# Nanobody variants against CutA

The target is the cation tolerance protein CutA from unclassified Theionarchaea.

Target sequence: MTCGSKEEADTIAKTLLEHRLIACANIFPVSSVYIWKGTVEESQEYSAFMKTEKGKVTSVIEEVKRLHSYEVPDIVEIPLGEGFEPFFQWISEVVQ

Starting nanobody, numbered sequentially along the chain: QVQLVETGGGLVQAGGSLRLSCAASGSTSSLKLVGWFRQAPGKEREFVATIILRIGVTYYADSVKGRFTISRDNGKNMVYLQMHSLKPEDTAIYYCAAAHGAPRIEHYEYDYWGQGTQVTVSS

In silico complex, binder last:
């Protein structure tokens, strides 16, 4: 998920945490480059990696869509492969 | 079908304050953003400030940060622009604008626009 400001990213992530839709979020600044009306533009944005389980993904997408300022926010799932099992178990426990 | 009506413009001395109001009516429940833009004579319309209605997060142009404050009253479908420390270069027609979402916050492609209210700052 990418937002136009840290405040927006923080507020959306905290709302998802409060609703137990995610276990944590990692928020970091990015330099974005993209095409806008046929030209390459650049802007400073904030991205978030949000950790959750597969069963929550649809609810996360719907909630981010509701809260986000962008008409078409970049909400995508990244399925995880192998990992540290206690971390996966912790995620599952938090989003119950 | 959203209608936006600005009020509160006028003449003020440099260093003074004004509060602009934007009343939204019609099908307002799906709006995400309400913001303010301004256009000085002979210049392009420029972004001033916007607020994400549901979460209250605000965005400001660098030229107004620390001097202007955007706020909302969702129960009254009102958005306000409180302006302090006004400068002659703040003289412009101020437009309220609303959107169901924006490609980026600072782009001029808001869905609905008000008629504008004149703000004149004398030196």
């Amino acid at each position: 998920m990418t937002c136009g400001s840290k405040e927006e990213a923080d507020t959306i992530a905290k709302t998802l945490l409060e609703h137990r839709l995610i276990a944590c979020a990692n928020i970091f600044p990015v330099s974005s480059v993209y095409i806008w009306k046929g030209t390459v533009e650049e802007s400073q944005e904030y991205s978030a990696f949000m950790k959750t389980e597969k069963g929550k993904v649809t609810s996360v997408i719907e909630e981010v869509k509701r809260l986000h300022s962008y008409e078409v926010p970049d909400i995508v799932e990244i399925p995880l492969g192998e990992g540290f099992e206690p971390f996966f178990q912790w995620i599952s426990e938090v989003v119950q | 079908q959203v209608q936006l009506v600005e009020t509160g413009g006028g003449l003020v001395q440099a260093g003074g304050s004004l509060r602009l109001s934007c009343a939204a009516s019609g099908s307002t429940s799906s709006l995400k953003l309400v913001g303010w833009f301004r256009q000085a004579p002979g210049k392009e319309r420029e972004f001033v400030a916007t607020i994400i209605l549901r979460i209250g997060v605000t965005y400001y142009a660098d030229s107004v940060k620390g001097r202007f404050t955007i706020s909302r009253d969702n129960g009254k479908n009102m958005v306000y622009l409180q302006m302090h420390s006004l400068k002659p270069e703040d003289t412009a027609i101020y437009y309220c604008a609303a959107a169901h979402g924006a490609p980026r916050i600072e782009h001029y492609e808001y869905d609905y626009w008000g008629q504008g209210t004149q703000v004149t700052v004398s030196s």

All structures and binding effects here are computational predictions, not experimental measurements.

## The CDR2 and CDR3 loops

Ile55Leu + Tyr59His + Gly101Asn is predicted to diminish binding sharply. In the starting nanobody, CDR2's Ile55 rests against target Thr11 and Leu67, Tyr59 hydrogen-bonds to target Ser5 and Glu8, and CDR3's Gly101 grazes target Ser69 and Glu71. The variant has no reliable docked structure, and the blame cannot be divided among its mutations.

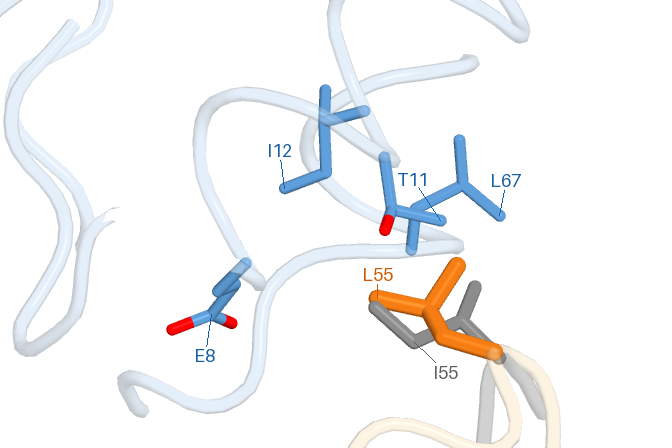
Ile55Leu near target Glu8, Thr11, Ile12 and Leu67, with the old side chain gray, the new one orange and target residues blue. Each close-up shows one of several predicted models, with close polar atoms joined by dashes; the discussion ignores those that don't recur across predictions.

Tyr108Leu is expected to leave affinity essentially unchanged. Neither side chain at this CDR3 position keeps a steady contact with the target, so the starting design remains the parent sequence.

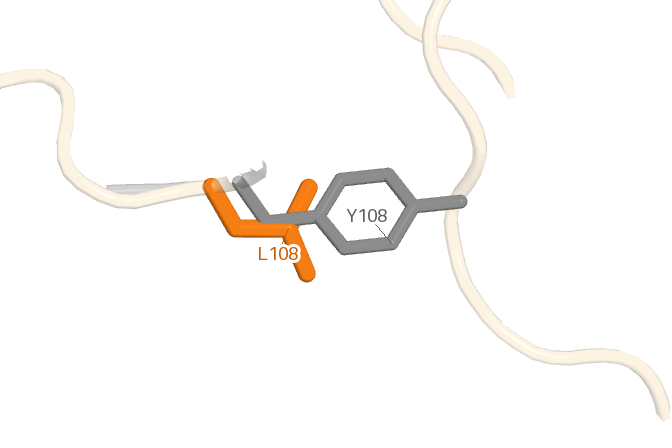
Tyr108Leu, with no target residue near enough to draw.

Ile105Val is expected to enhance affinity and becomes the parent sequence. Isoleucine only brushes target Ser69 and Tyr70, whereas valine settles against target Gly4, Glu45 and Tyr70. The neighboring Arg104 shifts its packing from target Tyr70 to Trp36. Removing one carbon may let CDR3 seat more closely.

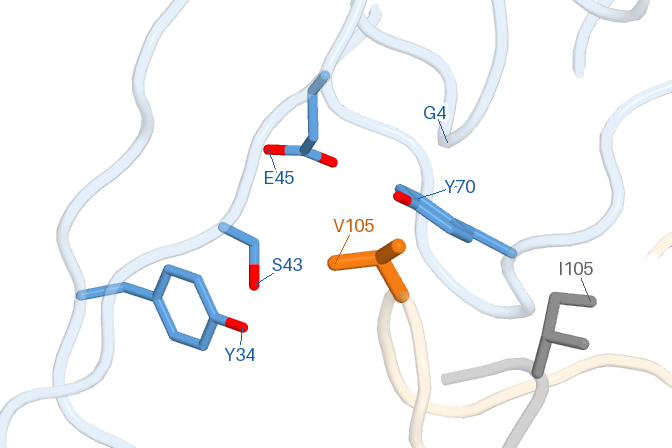
Ile105Val near target Gly4, Glu45 and Tyr70, with the old binder laid onto the new pose.

Lys32Arg + Tyr59Asp + Glu106Trp is expected to hurt. In CDR1, Lys32 hydrogen-bonds to the backbone of target Lys65, His68 and Tyr70, and arginine drops the bond to Tyr70. Asp59 gives up the tyrosine's packing and hydrogen bonds around target Gly4, Ser5 and Glu8, while Trp106 finds no lasting partner. The loss at position 59 is a plausible cause, though it is not isolated.

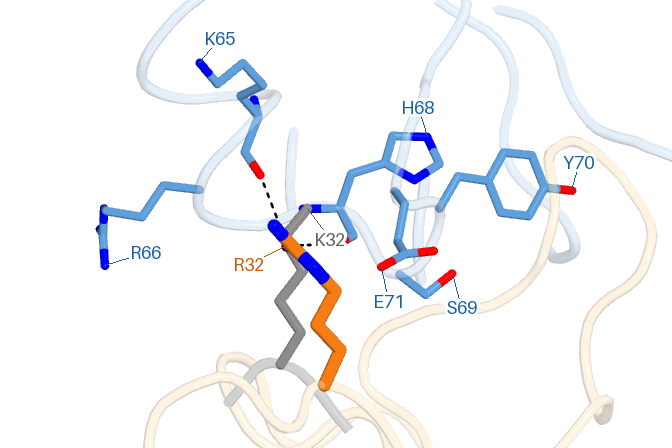
Lys32Arg beside the target stretch from Lys65 to Glu71.

Glu109Asp is expected to reduce affinity. Glutamate forms a salt bridge with target Lys37, which the shorter aspartate hardly reaches in this setting. The binder's Arg104 also loses packing against target Tyr34 and Trp36, suggesting that the effect spreads along CDR3.

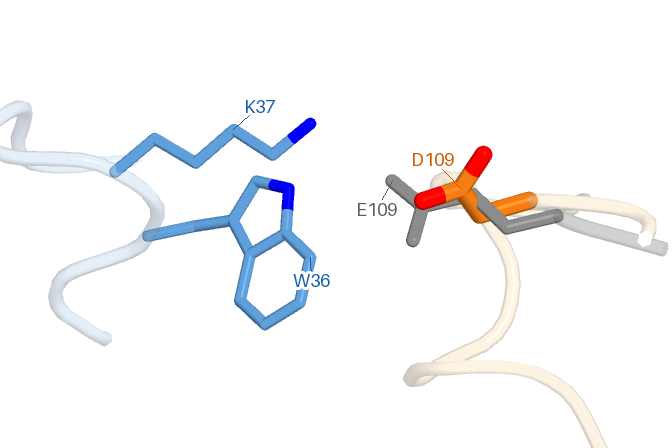
Glu109Asp near target Trp36 and Lys37.

Gly101Arg + Val105Tyr + His107Ala is expected to hurt badly, and no credible complex emerges. Large side chains replace glycine and the snug valine, while alanine removes the histidine that hydrogen-bonds to target Trp36 and Glu41. Either crowding or the missing bonds could be responsible.

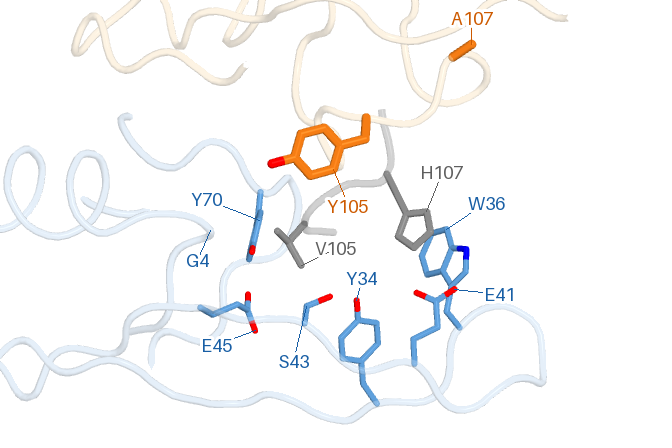
Val105Tyr and His107Ala laid onto the parent's pose, near target Tyr34, Trp36, Glu45 and Tyr70.

## Across the binding face

Val34Met makes no appreciable difference to predicted binding. Neither residue at this CDR1 position engages the target steadily, and CDR3 merely trades some packing. The parent sequence keeps valine.

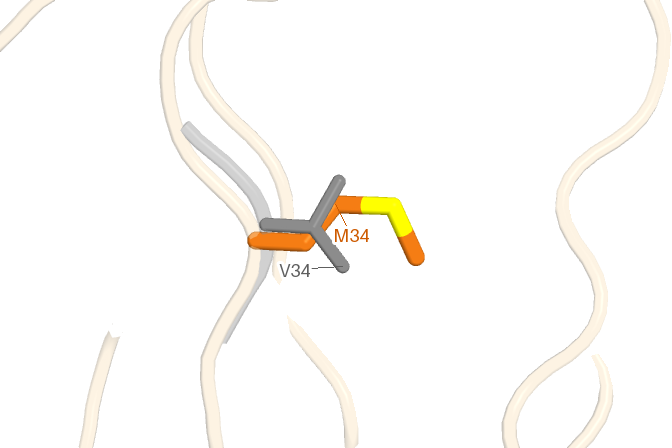
Val34Met, with no target residue within drawing range.

For Ile52Lys, predicted binding diminishes steeply. Ile52 in CDR2 lies against target Glu8 and Ser69. Although lysine could in principle pair with that glutamate, the variant does not dock convincingly, perhaps because the site has no room for a long, charged side chain.

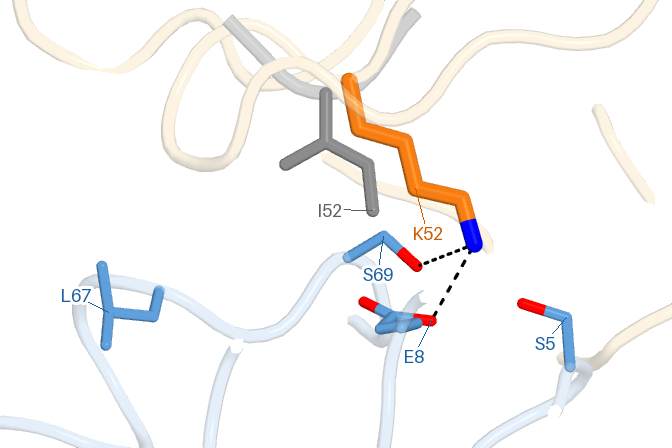
Ile52Lys among target Ser5, Glu8, Leu67 and Ser69.

Pro103Phe + Tyr108Asp + Glu109Asp is predicted to boost binding, and all three mutations enter the parent sequence. Proline packs only against target Trp36, while phenylalanine also reaches target Tyr34. Asp108 takes over the salt bridge to target Lys37, and Asp109 lies against Trp36. Glu109Asp was unfavorable alone, so the new neighbors may compensate for it, although this variant cannot assign the credit.

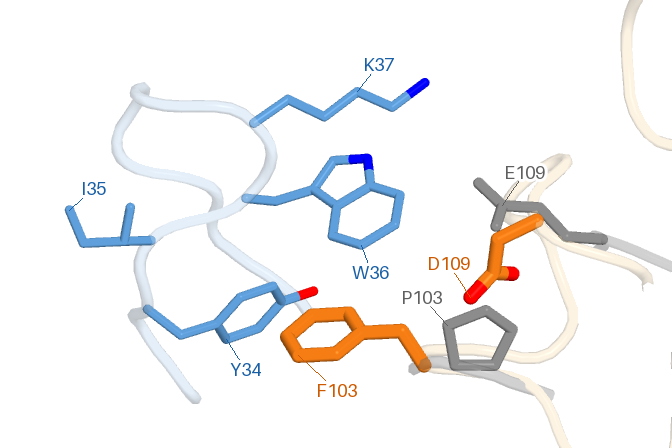
Pro103Phe and Glu109Asp along target Tyr34, Ile35, Trp36 and Lys37.

Val57Leu is expected to reduce affinity greatly. Valine in CDR2 fits against Glu7, Glu8 and Thr11 on a target helix, and with leucine no dependable binding mode is found. The fit is probably too close for a longer side chain with different branching.

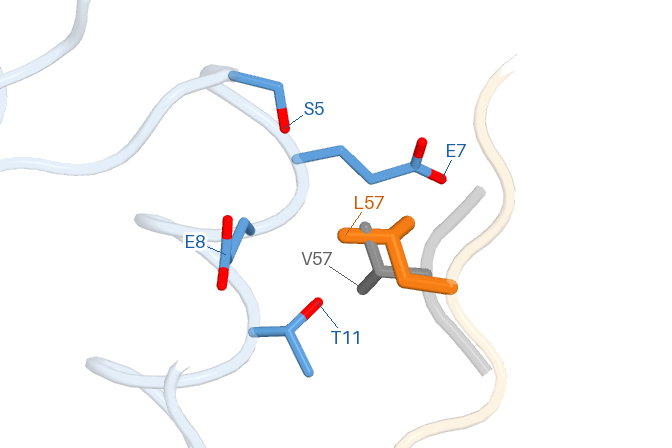
Val57Leu facing target Ser5, Glu7, Glu8 and Thr11.

Lys32Arg + Gly101Tyr + Phe103Tyr is expected to hurt severely. It alters the lysine that bonds to the target backbone, adds a ring beside target Ser69, Tyr70 and Glu71, and puts a hydroxyl on the ring against target Tyr34 and Trp36. Without a trustworthy structure, the contacts cannot show which change matters.

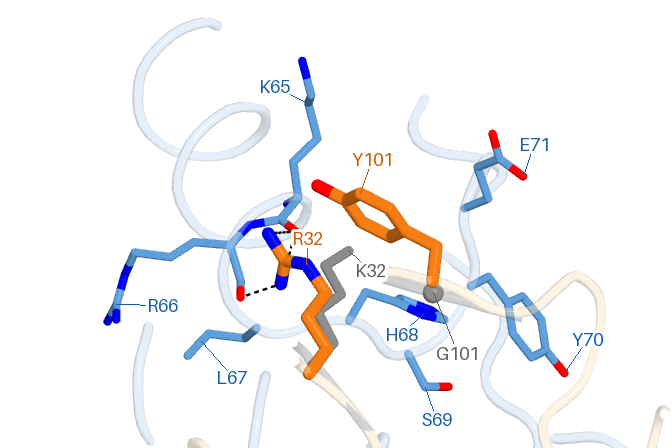
Lys32Arg and Gly101Tyr alongside target residues Lys65 through Glu71.

Arg104Ile is predicted to diminish binding by a wide margin. Arginine makes a salt bridge with target Glu45, packs against target Tyr34 and Tyr70, and hydrogen-bonds to Tyr70. Isoleucine only skims target Ser69, and the binder's Ala102 loses its backbone bond to target Glu71. Arginine's combination of reach and charge appears to anchor CDR3.

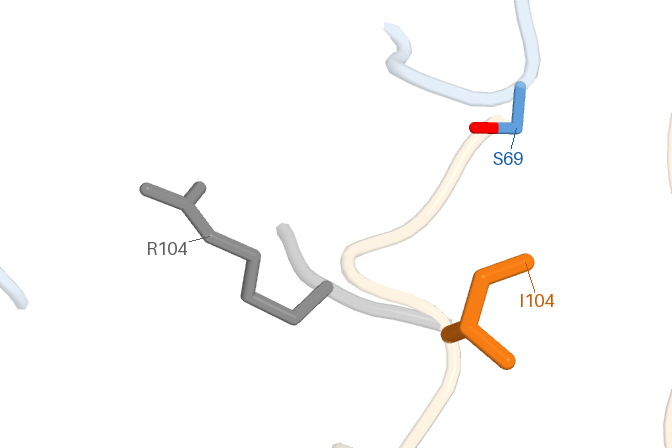
Arg104Ile near target Ser69, with the old binder laid onto the new pose.

With Arg54Val + Phe103Ser + Asp109Glu, affinity is expected to fall. Valine removes a positive charge near target Arg66 but also gives up packing against Arg66 and Leu67. Serine cannot cover target Tyr34 and Trp36 as phenylalanine does, and Glu109 touches Trp36 much as aspartate does. Lost packing seems to outweigh any relief of charge repulsion.

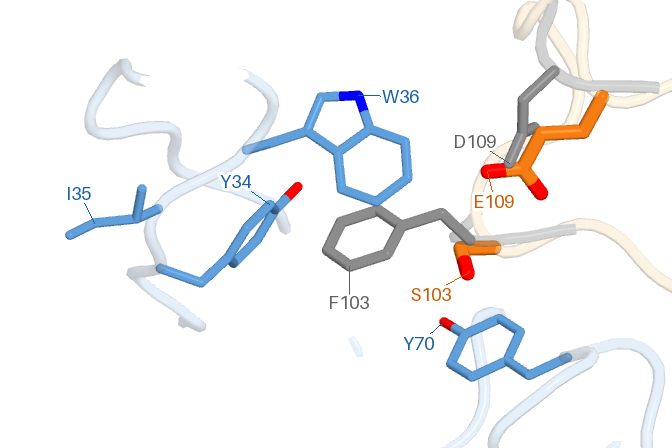
Phe103Ser and Asp109Glu near target Tyr34, Ile35, Trp36 and Tyr70.

Ile52Gln + Arg54Ile + Gly101Tyr is expected to reduce affinity drastically. Gln52 hydrogen-bonds to target Glu8 and Tyr101 packs against target Tyr70 and Glu71, but Ile54 makes little contact with target Arg66 and Leu67. The binder's Lys32 switches a backbone bond from target Tyr70 to Arg66, and its Leu33 leaves target Ser69. The new contacts may come at the price of displacing CDR1.

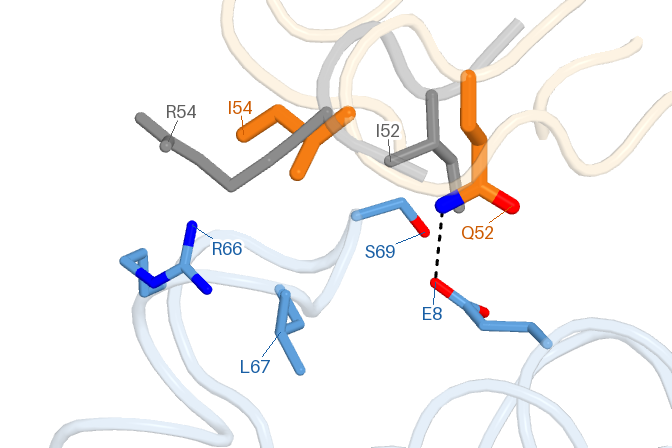
Ile52Gln and Arg54Ile near target Glu8, Arg66, Leu67 and Ser69.

## Around target Ser69 and Trp36

Ile52Asn is predicted to boost binding greatly and joins the parent sequence. Where isoleucine offers only packing, asparagine hydrogen-bonds to target Ser69 and the backbone of target Leu67. The binder's Ile55 gains contact with target Glu8, while Arg54 and Val57 shed some packing. A short amide seems to match these polar groups in a way that the longer lysine and glutamine do not, although glutamine was tried only in combination.

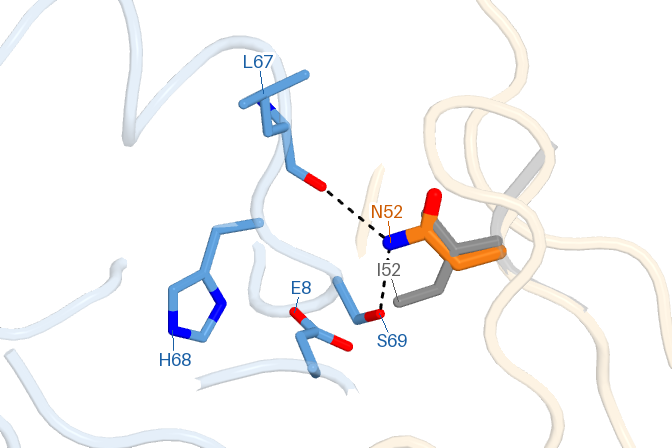
Ile52Asn beside target Glu8, Leu67, His68 and Ser69.

Phe103Val is expected to hurt. Valine keeps contact with target Trp36 but falls short of target Tyr34. This single mutation supports the idea that a ring spanning both aromatic residues contributes to the earlier gain in CDR3.

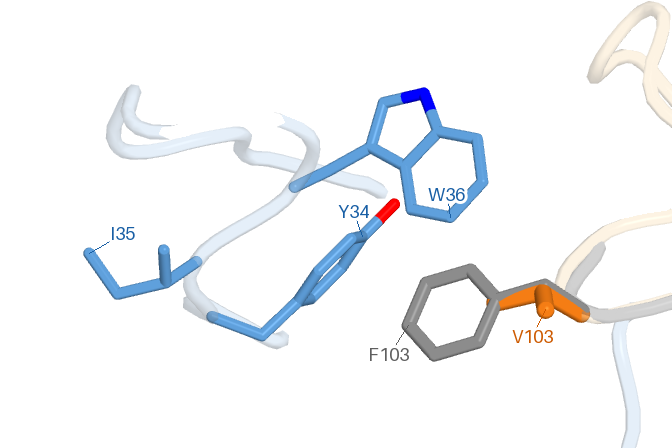
Phe103Val against target Tyr34, Ile35 and Trp36.

Asp108Glu is expected to be roughly neutral and is not carried forward. Glutamate loses the salt bridge to target Lys37 and makes no other stable contact, which suggests that this bridge adds little by itself.

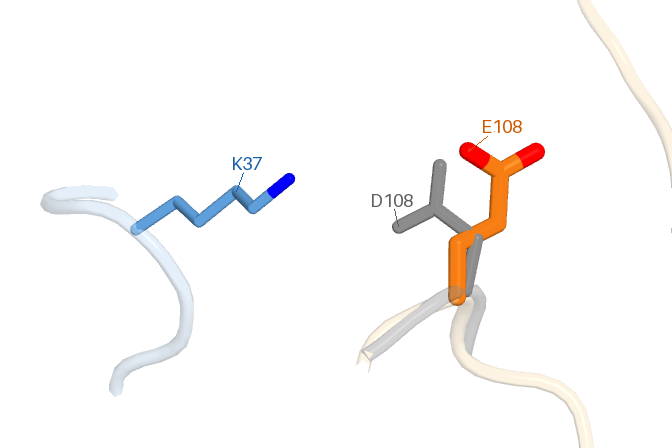
Asp108Glu near target Lys37.

Asp109Trp is predicted to diminish binding heavily. Tryptophan keeps the contact with target Trp36 and adds packing against target Lys37, but the binder's Asp108 loses its salt bridge and Asn52 loses its hydrogen bond to target Ser69. Since the bridge appears dispensable, a shift of the whole binder caused by the bulky ring is a likelier explanation.

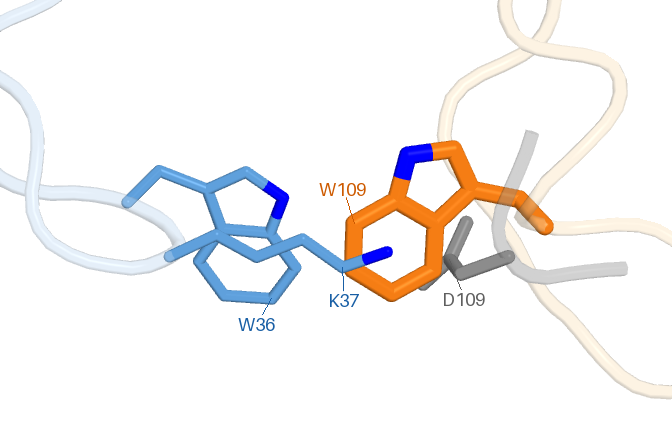
Asp109Trp next to target Trp36 and Lys37.

Leu33Ser is expected to cause a large drop in affinity. Leucine in CDR1 packs against target Ser69, and the serine variant has no well-defined bound structure. The small polar side chain may leave a gap there or fail to support the neighboring loops.

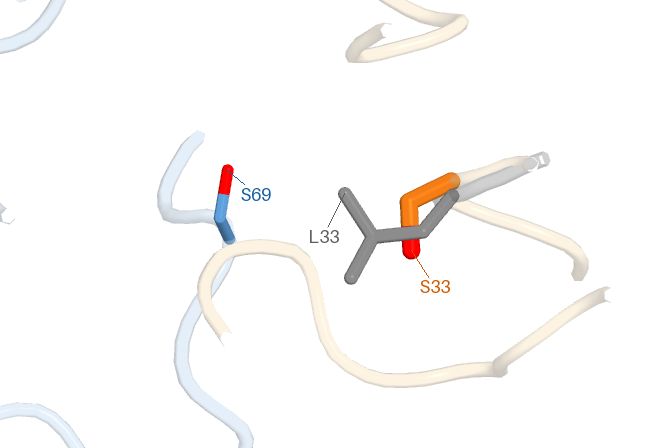
Leu33Ser laid onto the parent's pose, near target Ser69.

## What CutA wants from a binder

The best design carries Ile52Asn + Pro103Phe + Ile105Val + Tyr108Asp + Glu109Asp. Its modelled interface is confident, and it is predicted to bind far better than the starting nanobody.

Final sequence: QVQLVETGGGLVQAGGSLRLSCAASGSTSSLKLVGWFRQAPGKEREFVATINLRIGVTYYADSVKGRFTISRDNGKNMVYLQMHSLKPEDTAIYYCAAAHGAFRVEHDDYDYWGQGTQVTVSS

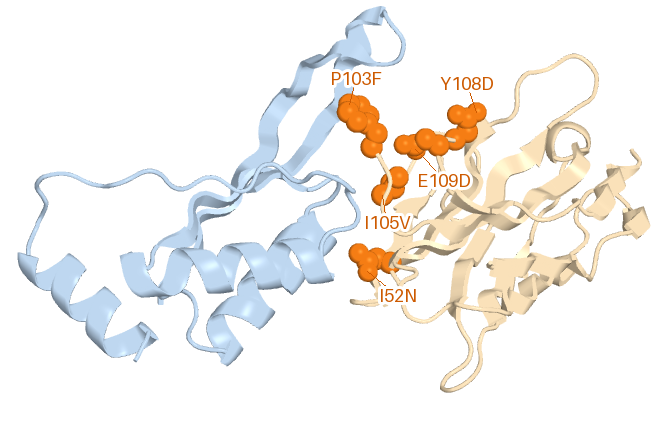
The final complex, with the target pale blue, the binder pale orange and the side chains that differ from the start as orange spheres.

Along the target stretch from Lys65 to Glu71, the predictions favor well-placed hydrogen bonds, many of them to the backbone. The binder supplies these through Lys32, the short amide of Asn52 and the backbone of Ala102, with hydrophobic Leu33 against target Ser69. On the target helix bearing Glu8, compact Val57 is preferred over leucine. Ile55 and Tyr59 also contact this region, though neither was mutated alone.

At the target's strands, the predictions favor an aromatic ring at binder position 103 to span Tyr34 and Trp36, and a long, positive Arg104 to reach Glu45. The binder's His107 adds packing against target Trp36 and a hydrogen bond to target Glu41. Valine is preferred over isoleucine at 105, although its direct contacts do not persist in the final complex. Position 108 is tolerant, and 109 suits an acidic residue whose best length may depend on its neighbors.

The predictions argue against lysine at binder position 52, tryptophan at 109, and smaller side chains in place of Leu33, Phe103 or Arg104. Gly101 is prudent to keep, since every variant replacing it fares much worse, though always alongside other mutations.